User: The target is an RNA-binding protein from a Thermoplasmata archaeon.

Target sequence: MATGPAHVLEQALHQRVSLVLKDGRTISGELLGMDEHLNLVLDHSEETTAERTRRLGRLIVRGSSITSLFAPGGMPAKAP

Starting nanobody sequence: EVQLVESGGGLVQAGGSLRLSCAASGFISEDTYITWYRQAPGKEREWVAAIARGGFTLYADSVKGRFTISRDNSKNTVYLQMNSLKPEDTAVYYCNVETPLQIGGRGDYWGQGTQVTVSS

Computed backbone of the complex, before any changes:
Amino acid sequence: MATGPAHVLEQALHQRVSLVLKDGRTISGELLGMDEHLNLVLDHSEETTAERTRRLGRLIVRGSSITSLFAPGGMPAKAP
Amino acid sequence: EVQLVESGGGLVQAGGSLRLSCAASGFISEDTYITWYRQAPGKEREWVAAIARGGFTLYADSVKGRFTISRDNSKNTVYLQMNSLKPEDTAVYYCNVETPLQIGGRGDYWGQGTQVTVSS
């Protein structure tokens, strides 16, 4: 079982999420998984810059490179 | 045992701001995962913001750009700054803390909540 990630991040699995990286890049993609270090696997990923959108496919994003993650709608929490 | 006390809720006009605090006894470290949830009457509890190890933050799209989660390790406290509040933000807000995995599983702790009411 991964440590660190809260139940909240598990509820974002299979959702399309947006990431803001520490270097300022924005990447979106479907969240396929994560590990105990908060490294993420995205699929159908796209990187967006002011000039263009690049399709990146499946990739691994290091947790240490992420500033923020945004997910569509707050998923209902399980009871405590 | 971790005890959590939320504070900072209240009545505010739409467009206003509130800052919620979640003060914890004893167990908050860089390894804890802290989440703010909210629950409006008749609705399921939903997450709105979380902060994890290394300062990695998560936000629901519904609060993107309006809410900011932060922590002050010297005060063992987590904050939720809520700006540009809307009537649909009306809810009881709960702080949740997950401690690192231990023998027998994770610790999972909740506060009693603080009411936020946003009038139009």
């Amino acid at each position: 079982m991964a440590t660190g990630p809260a139940h909240v991040l598990e509820q974002a699995l299979h959702q399309r999420v947006s990431l803001v990286l520490k270097d300022g890049r924005t990447i979106s993609g479907e969240l396929l998984g994560m590990d105990e270090h908060l490294n993420l696997v995205l699929d159908h990923s796209e990187e967006t810059t002011a000039e263009r959108t690049r399709r990146l496919g499946r990739l691994i994003v290091r947790g240490s490179s992420i500033t923020s993650l945004f997910a569509p709608g707050g998923m209902p929490a399980k009871a405590p | 045992e971790v005890q959590l006390v939320e504070s900072g809720g209240g009545l505010v006009q739409a467009g206003g701001s509130l800052r919620l605090s979640c003060a914890a006894s004893g167990f908050i470290s860089e390894d804890t995962y802290i989440t703010w949830y909210r629950q409006a009457p008749g609705k399921e509890r939903e997450w709105v913001a979380a902060i994890a190890r290394g300062g990695f933050t998560l936000y629901a799209d519904s609060v993107k750009g309006r809410f900011t989660i932060s922590r002050d390790n010297s005060k063992n406290t987590v904050y939720l700054q809520m700006n540009s509040l809307k009537p649909e933000d009306t809810a009881v807000y709960y702080c949740n803390v997950e401690t690192p995995l231990q023998i027998g599983g994770r610790g999972d702790y909740w506060g009693q909540g603080t009411q936020v009411t946003v009038s139009s």

Advisor: All structures and outcomes discussed here are computed predictions, not laboratory measurements.

User: The first trial combines Y59S and R106Q. The binder's Tyr59, in CDR2, forms backbone hydrogen bonds with target Leu69 and Ala71 and rests against Phe70. Its Arg106, in CDR3, hydrogen-bonds to target Pro5's backbone. Would this variant improve predicted binding?

Advisor: No, it is a large predicted setback, so the starting design remains the incumbent. No reliable bound arrangement emerges. Losing the ring against target Phe70 may matter, but the mutations' effects cannot be separated.

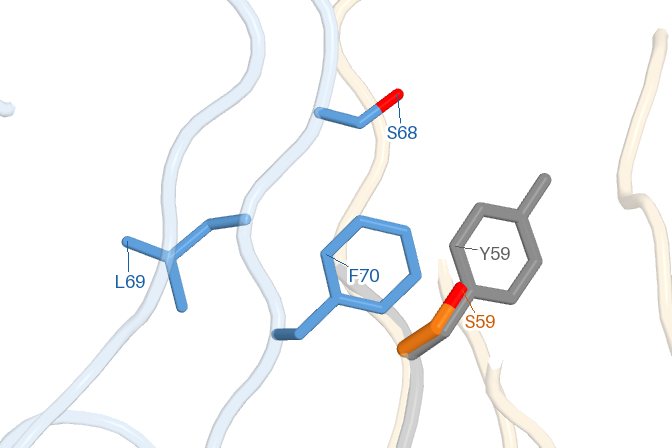
Y59S beside target Ser68, Leu69 and Phe70, with the old side chain gray, the new orange and target residues blue. Each close-up shows one of several predicted models, with close polar atoms joined by dashes; only those that persist from model to model count as bonds in the text.

User: Next come L58M and I103F. CDR2's Leu58 touches target Leu9 and Leu69, while CDR3's Ile103 has no lasting contact. Which is predicted to bind more tightly, variant or incumbent?

Advisor: The variant, so both mutations carry forward. Binder Met58 keeps those partners and adds target Val8, while binder Tyr33 gains target Leu38. Flexible methionine may fit this hydrophobic patch better, though binder Phe103 could help indirectly despite lacking a steady contact.

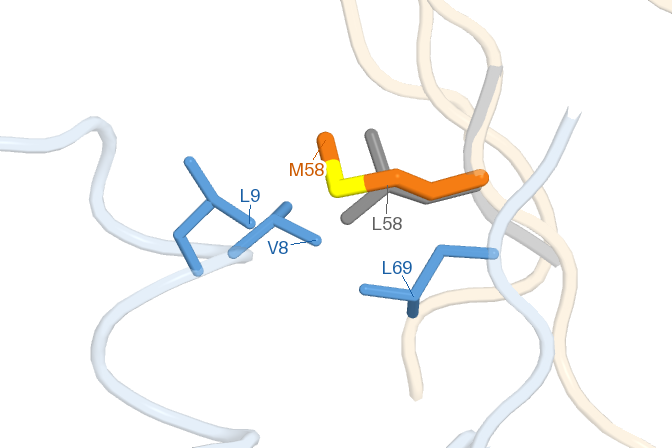
L58M with target Val8, Leu9 and Leu69.

User: CDR2's Phe56 lies against target Leu38, Ile66 and Leu69. Does F56Y gain or lose predicted affinity?

Advisor: It gains predicted affinity and becomes the incumbent. Binder Tyr56 meets target Leu38, Gly63 and Ile66. Elsewhere, contacts form with target Pro5 and Thr3, while binder Tyr33 and Thr35 lose some. Tyrosine plausibly preserves ring packing while offering a hydroxyl to nearby backbone.

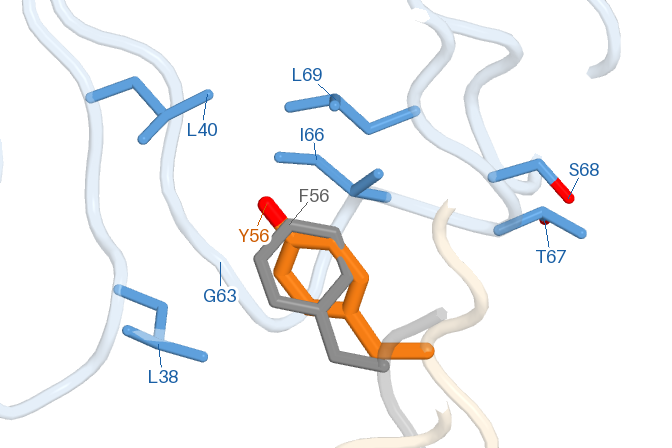
F56Y among target Leu38, Gly63, Ile66 and Leu69.

User: In the binder, Gly54 grazes target Lys22, Tyr59 lies along target Leu69 to Ala71, and CDR3's Asp108 hydrogen-bonds to target Thr3. Would skipping the G54R, Y59K and D108G combination mean missing a better predicted binder?

Advisor: No, drop it; predicted binding declines sharply, with no dependable placement on the target. Removing the binder's Tyr59 ring is again a possible cause, but either accompanying mutation could contribute.

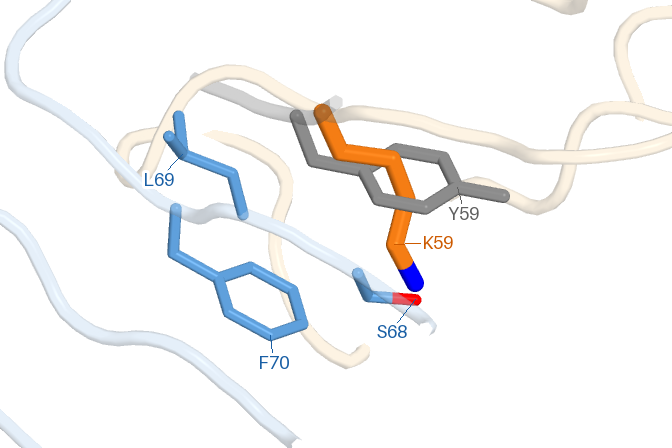
Y59K overlaid on the incumbent's pose, near target Ser68, Leu69 and Phe70.

User: Consider A50L in CDR2, where alanine just brushes target Pro5. Does it raise, lower or preserve predicted binding?

Advisor: It lowers predicted binding greatly. Binder Leu50 presses against target Pro5, but binder Ala52, Tyr56 and Asn96 lose target Pro5, Gly63 and Thr3, respectively. The extra bulk probably pushes neighboring contacts apart.

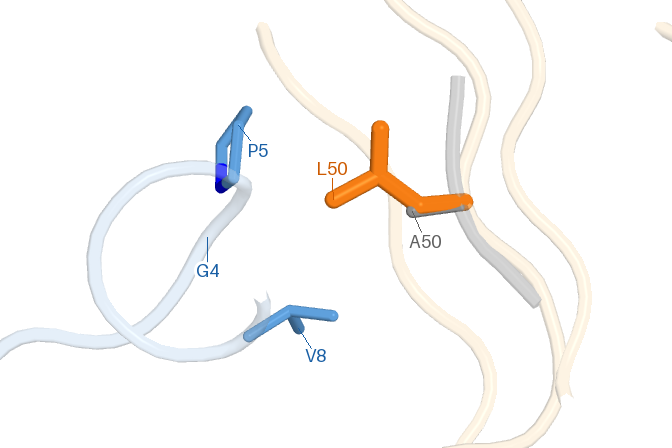
A50L beside target Gly4, Pro5 and Val8.

User: A50K replaces that same alanine beside target Pro5. Would swapping the incumbent for this variant improve predicted binding?

Advisor: No, a large setback is predicted, without a convincing complex. Lysine likely brings too much length, and a charge, into a tight nonpolar space.

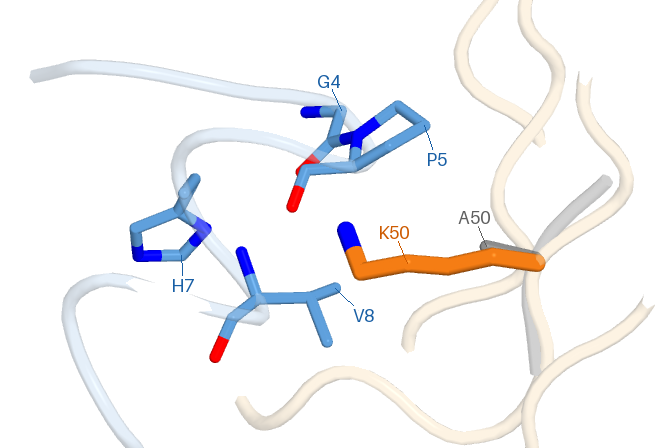
A50K overlaid on the incumbent's pose, near target Pro5, His7 and Val8.

User: Now take I34T, Y56R and M58L. CDR1's Ile34 has no stable contact, binder Tyr56 touches target Leu38, Gly63 and Ile66, and binder Met58 touches target Pro5, Val8, Leu9 and Leu69. Which design has tighter predicted binding?

Advisor: The incumbent. Binder Arg56 keeps tyrosine's partners and hydrogen-bonds to the backbone of target His37 and Gly63. Binder Leu58 trades target Pro5 and Val8 for Leu38, and binder Thr34 remains unengaged. The new hydrogen bonds apparently cannot offset altered packing or a possibly disturbed nanobody core.

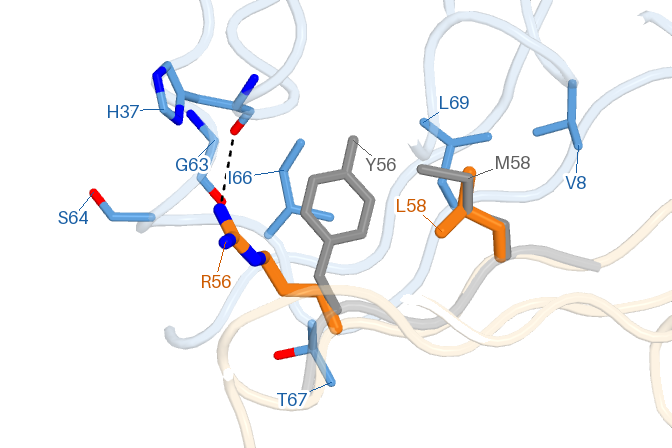
Y56R and M58L with target Val8, His37, Gly63 and Leu69.

User: Y56D and Y59I replace the binder rings resting on target Leu38, Gly63 and Ile66, and on Phe70, respectively. Does predicted affinity rise or fall?

Advisor: It falls steeply, and no trustworthy pose is found. Aspartate probably suits that largely hydrophobic patch poorly, although this trial does not isolate it.

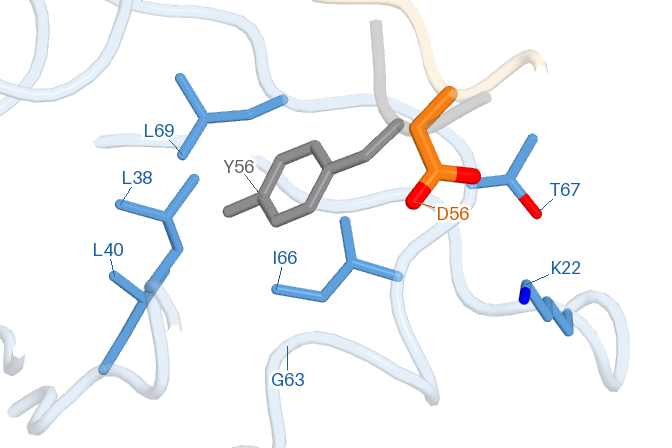
Y56D overlaid on the incumbent's pose, near target Leu38, Gly63 and Ile66.

User: Another trial joins Y33W, Y59F and N96Q. CDR1's Tyr33 touches target Pro5, binder Tyr59 follows target Leu69 to Ala71, and CDR3's Asn96 touches target Thr3. Would dropping it forfeit a better predicted binder?

Advisor: No, drop it; predicted binding declines greatly. Yet binder Trp33 adds target Leu38, binder Phe59 retains tyrosine's contacts, and binder Gln96 hydrogen-bonds to target Thr3. Only binder Asp108's packing against Thr3 disappears, so the contacts do not explain the size of the decline.

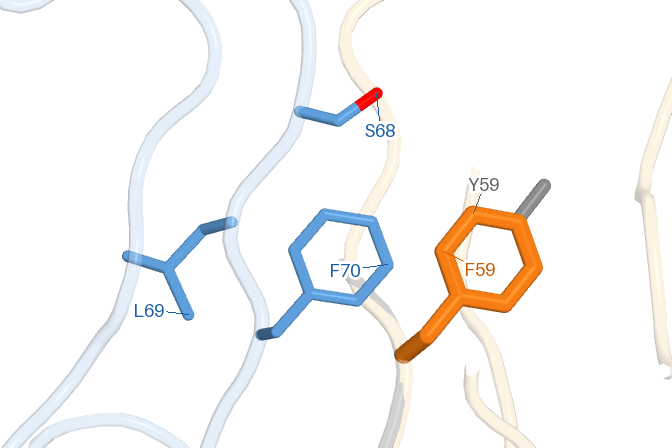
Y59F beside target Ser68, Leu69 and Phe70.

User: Consider I51V in CDR2, where isoleucine scarcely reaches target Pro5. Is predicted binding raised, lowered or preserved?

Advisor: Lowered. Binder Val51 has no persistent contact, and binder Asp108 stops packing against target Thr3. The smaller side chain may support CDR2 less well.

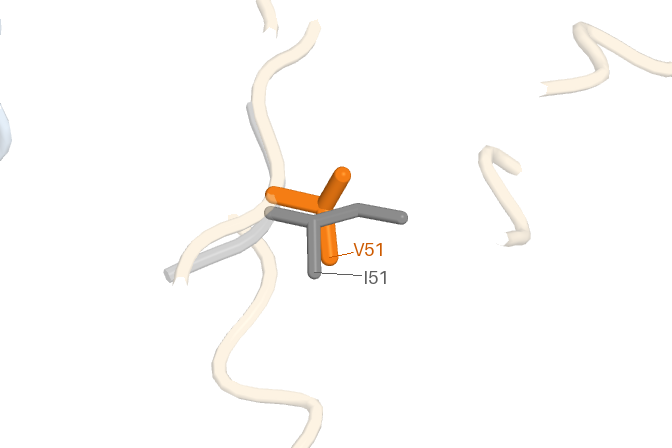
I51V, with no target residue close enough to draw.

User: In CDR2, Arg53 skims target His37, and Tyr56 meets target Leu38, Gly63 and Ile66. Would R53N with Y56F be a predicted improvement?

Advisor: No, a large predicted setback. Binder Asn53 holds no contact, while binder Phe56 loses target Gly63 and gains Thr67, Ser68 and Leu69. Some packing against target Pro5 and Thr3 also goes. This fits the earlier preference for tyrosine, though R53N may share responsibility.

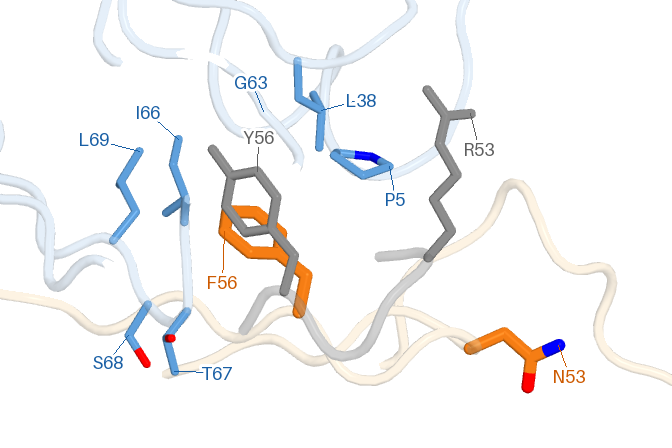
Y56F and R53N with target Pro5, Leu38, Gly63 and Ile66.

User: R53P alone replaces that arginine near target His37. Which is expected to bind more tightly, variant or incumbent?

Advisor: The incumbent. Binder Pro53 only grazes target Leu38; binder Tyr56 gains target Thr67, and binder Asp108 loses packing against target Thr3. Proline may constrain the loop unfavorably, or arginine may contribute more than its light contact suggests.

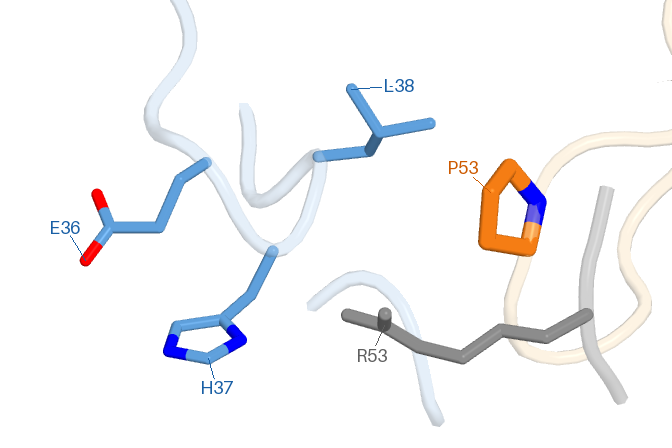
R53P near target Glu36, His37 and Leu38.

User: CDR3's Leu101 makes no consistent target contact. Tell me whether L101P gains or loses predicted affinity.

Advisor: It loses predicted affinity. Proline makes no steady contact either, but binder Asn96, Asp108 and Trp110 all stop packing against target Thr3, suggesting a reshaped loop.

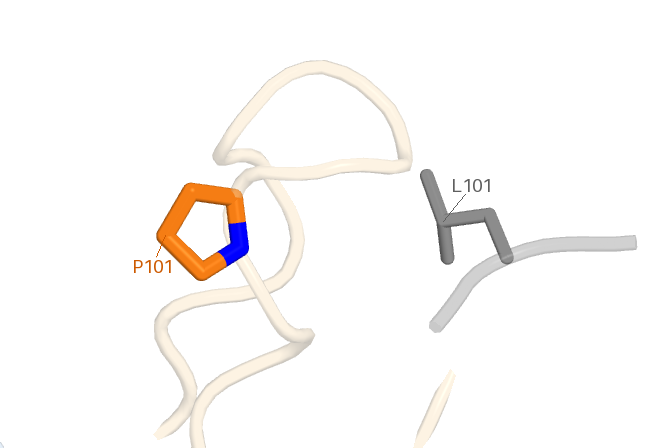
L101P with the old binder overlaid on the new pose and no target residue close enough to draw.

User: I'm tempted to drop Y33W with N96E, where binder Tyr33 touches target Pro5 and binder Asn96 touches target Thr3. Would I miss a better predicted binder?

Advisor: No, predicted binding is far weaker. Binder Trp33 covers target Pro5 and Ala6, and binder Glu96 hydrogen-bonds to target Thr3, while binder Asp108 loses its own bond there. Both Trp33 variants fare badly, casting suspicion on its bulk without isolating it.

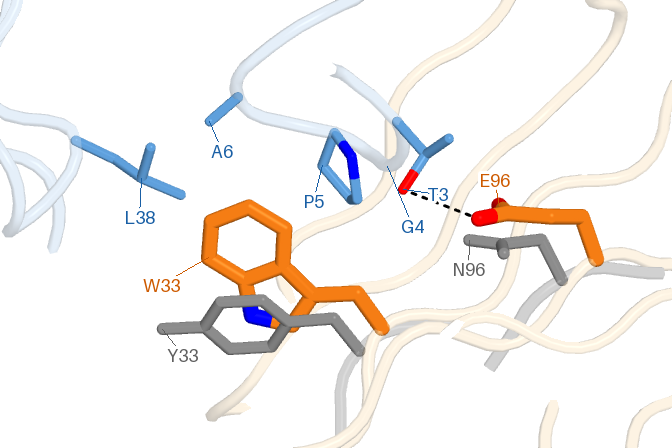
Y33W and N96E with target Thr3, Pro5 and Ala6.

User: Consider A50F with N96A, at binder positions that brush target Pro5 and rest on Thr3, respectively. Does this raise, lower or preserve predicted binding?

Advisor: It lowers it severely, leaving no credible bound model. Crowding at binder position 50 would fit the leucine and lysine results, though N96A may also cost something.

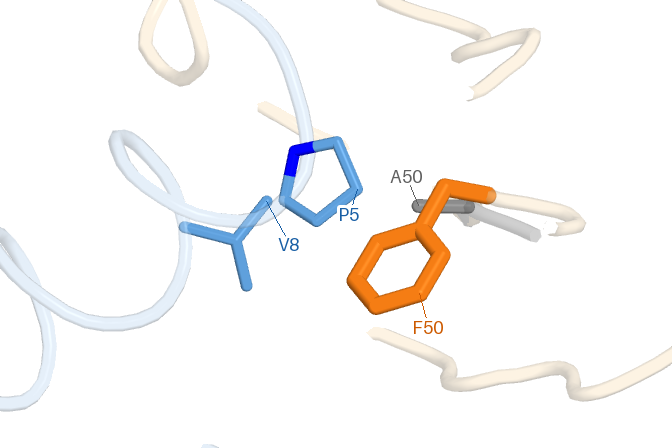
A50F overlaid on the incumbent's pose, beside target Pro5 and Val8.

User: Next are G55R, N96Q and G104F. CDR2's Gly55 grazes target Thr67; in CDR3, Asn96 touches target Thr3 and Gly104 has no regular partner. Would this swap improve predicted binding?

Advisor: Yes, it is a predicted improvement, and all three mutations carry forward. Binder Arg55 and Tyr33 now pack against target Leu38, while binder Tyr56 and Tyr59 add target Thr67 and Ser68, respectively. Binder Gln96 and Phe104 lack steady contacts, and binder Asp108 releases target Thr3. Arginine's long hydrocarbon stem may help cover Leu38, but no single mutation can take the credit.

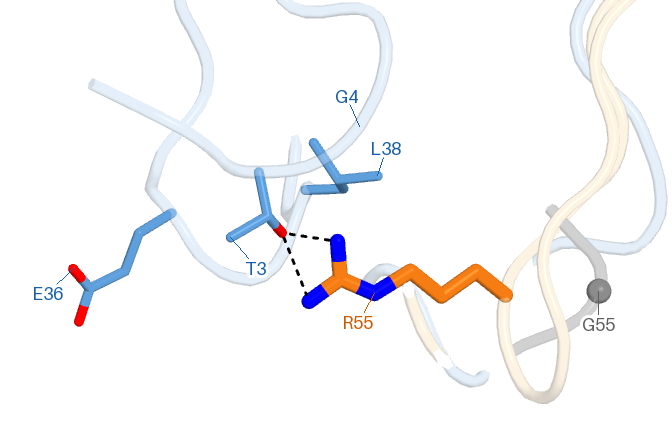
G55R near target Glu36 and Leu38, with the old binder overlaid on the new pose.

User: CDR1's Thr35 lightly touches target Pro5, and binder Arg55 rests on target Leu38. Compare T35S plus R55V with the incumbent: which has tighter predicted binding?

Advisor: The incumbent, by far. Binder Ser35 has no stable contact, and binder Val55 merely skims target Thr67. Binder Tyr33 and Glu44 lose target Leu38 and Pro76, respectively. Uncovering Leu38 is a plausible cause, though T35S may contribute.

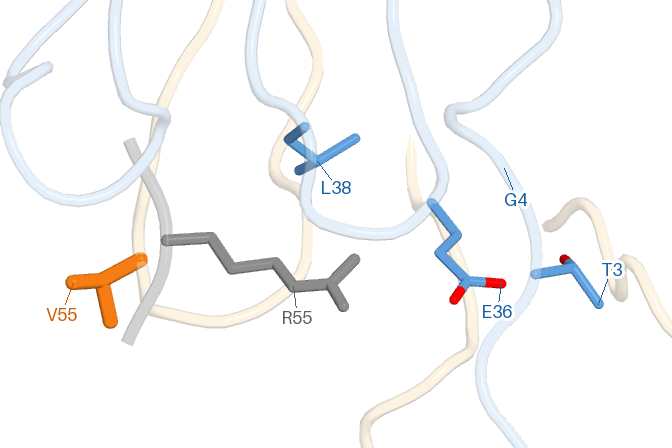
R55V near target Thr3, Gly4, Glu36 and Leu38.

User: Which design is best overall, and what does this target want?

Advisor: The best carries G55R, F56Y, L58M, N96Q, I103F and G104F. It has a confidently modelled interface and is predicted to bind far better than the start.

Final sequence: EVQLVESGGGLVQAGGSLRLSCAASGFISEDTYITWYRQAPGKEREWVAAIARGRYTMYADSVKGRFTISRDNSKNTVYLQMNSLKPEDTAVYYCQVETPLQFFGRGDYWGQGTQVTVSS

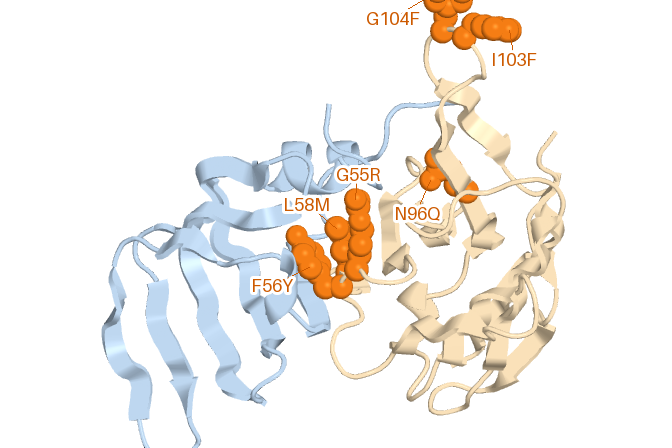
The final complex, with the target pale blue, the binder pale orange and side chains that differ from the start as orange spheres.

The predictions favor a binder whose Thr57, Tyr59 and Asp61 pair backbone to backbone with target Thr67, Leu69 and Ala71. Framework residues extend that interface, with Trp47 against target Val8 and Ala71, Lys64 against target Phe70, and Tyr37, Glu44 and Arg45 along the target's tail.

The clearest side-chain gain is tyrosine at binder position 56, against target Leu38, Gly63 and Ile66. Flexible, hydrophobic Met58 and long Arg55 also appear to suit the binder, though each arrives with other mutations.

Elsewhere in the binder, the predictions favor a small Ala50 and keeping Ile51, and they disfavor proline at 53 or 101. Tyr33 and Tyr59 are also best retained, although that evidence comes only from combined mutations. Extra hydrogen bonds alone are a poor guide, since several variants gain them and still lose predicted affinity.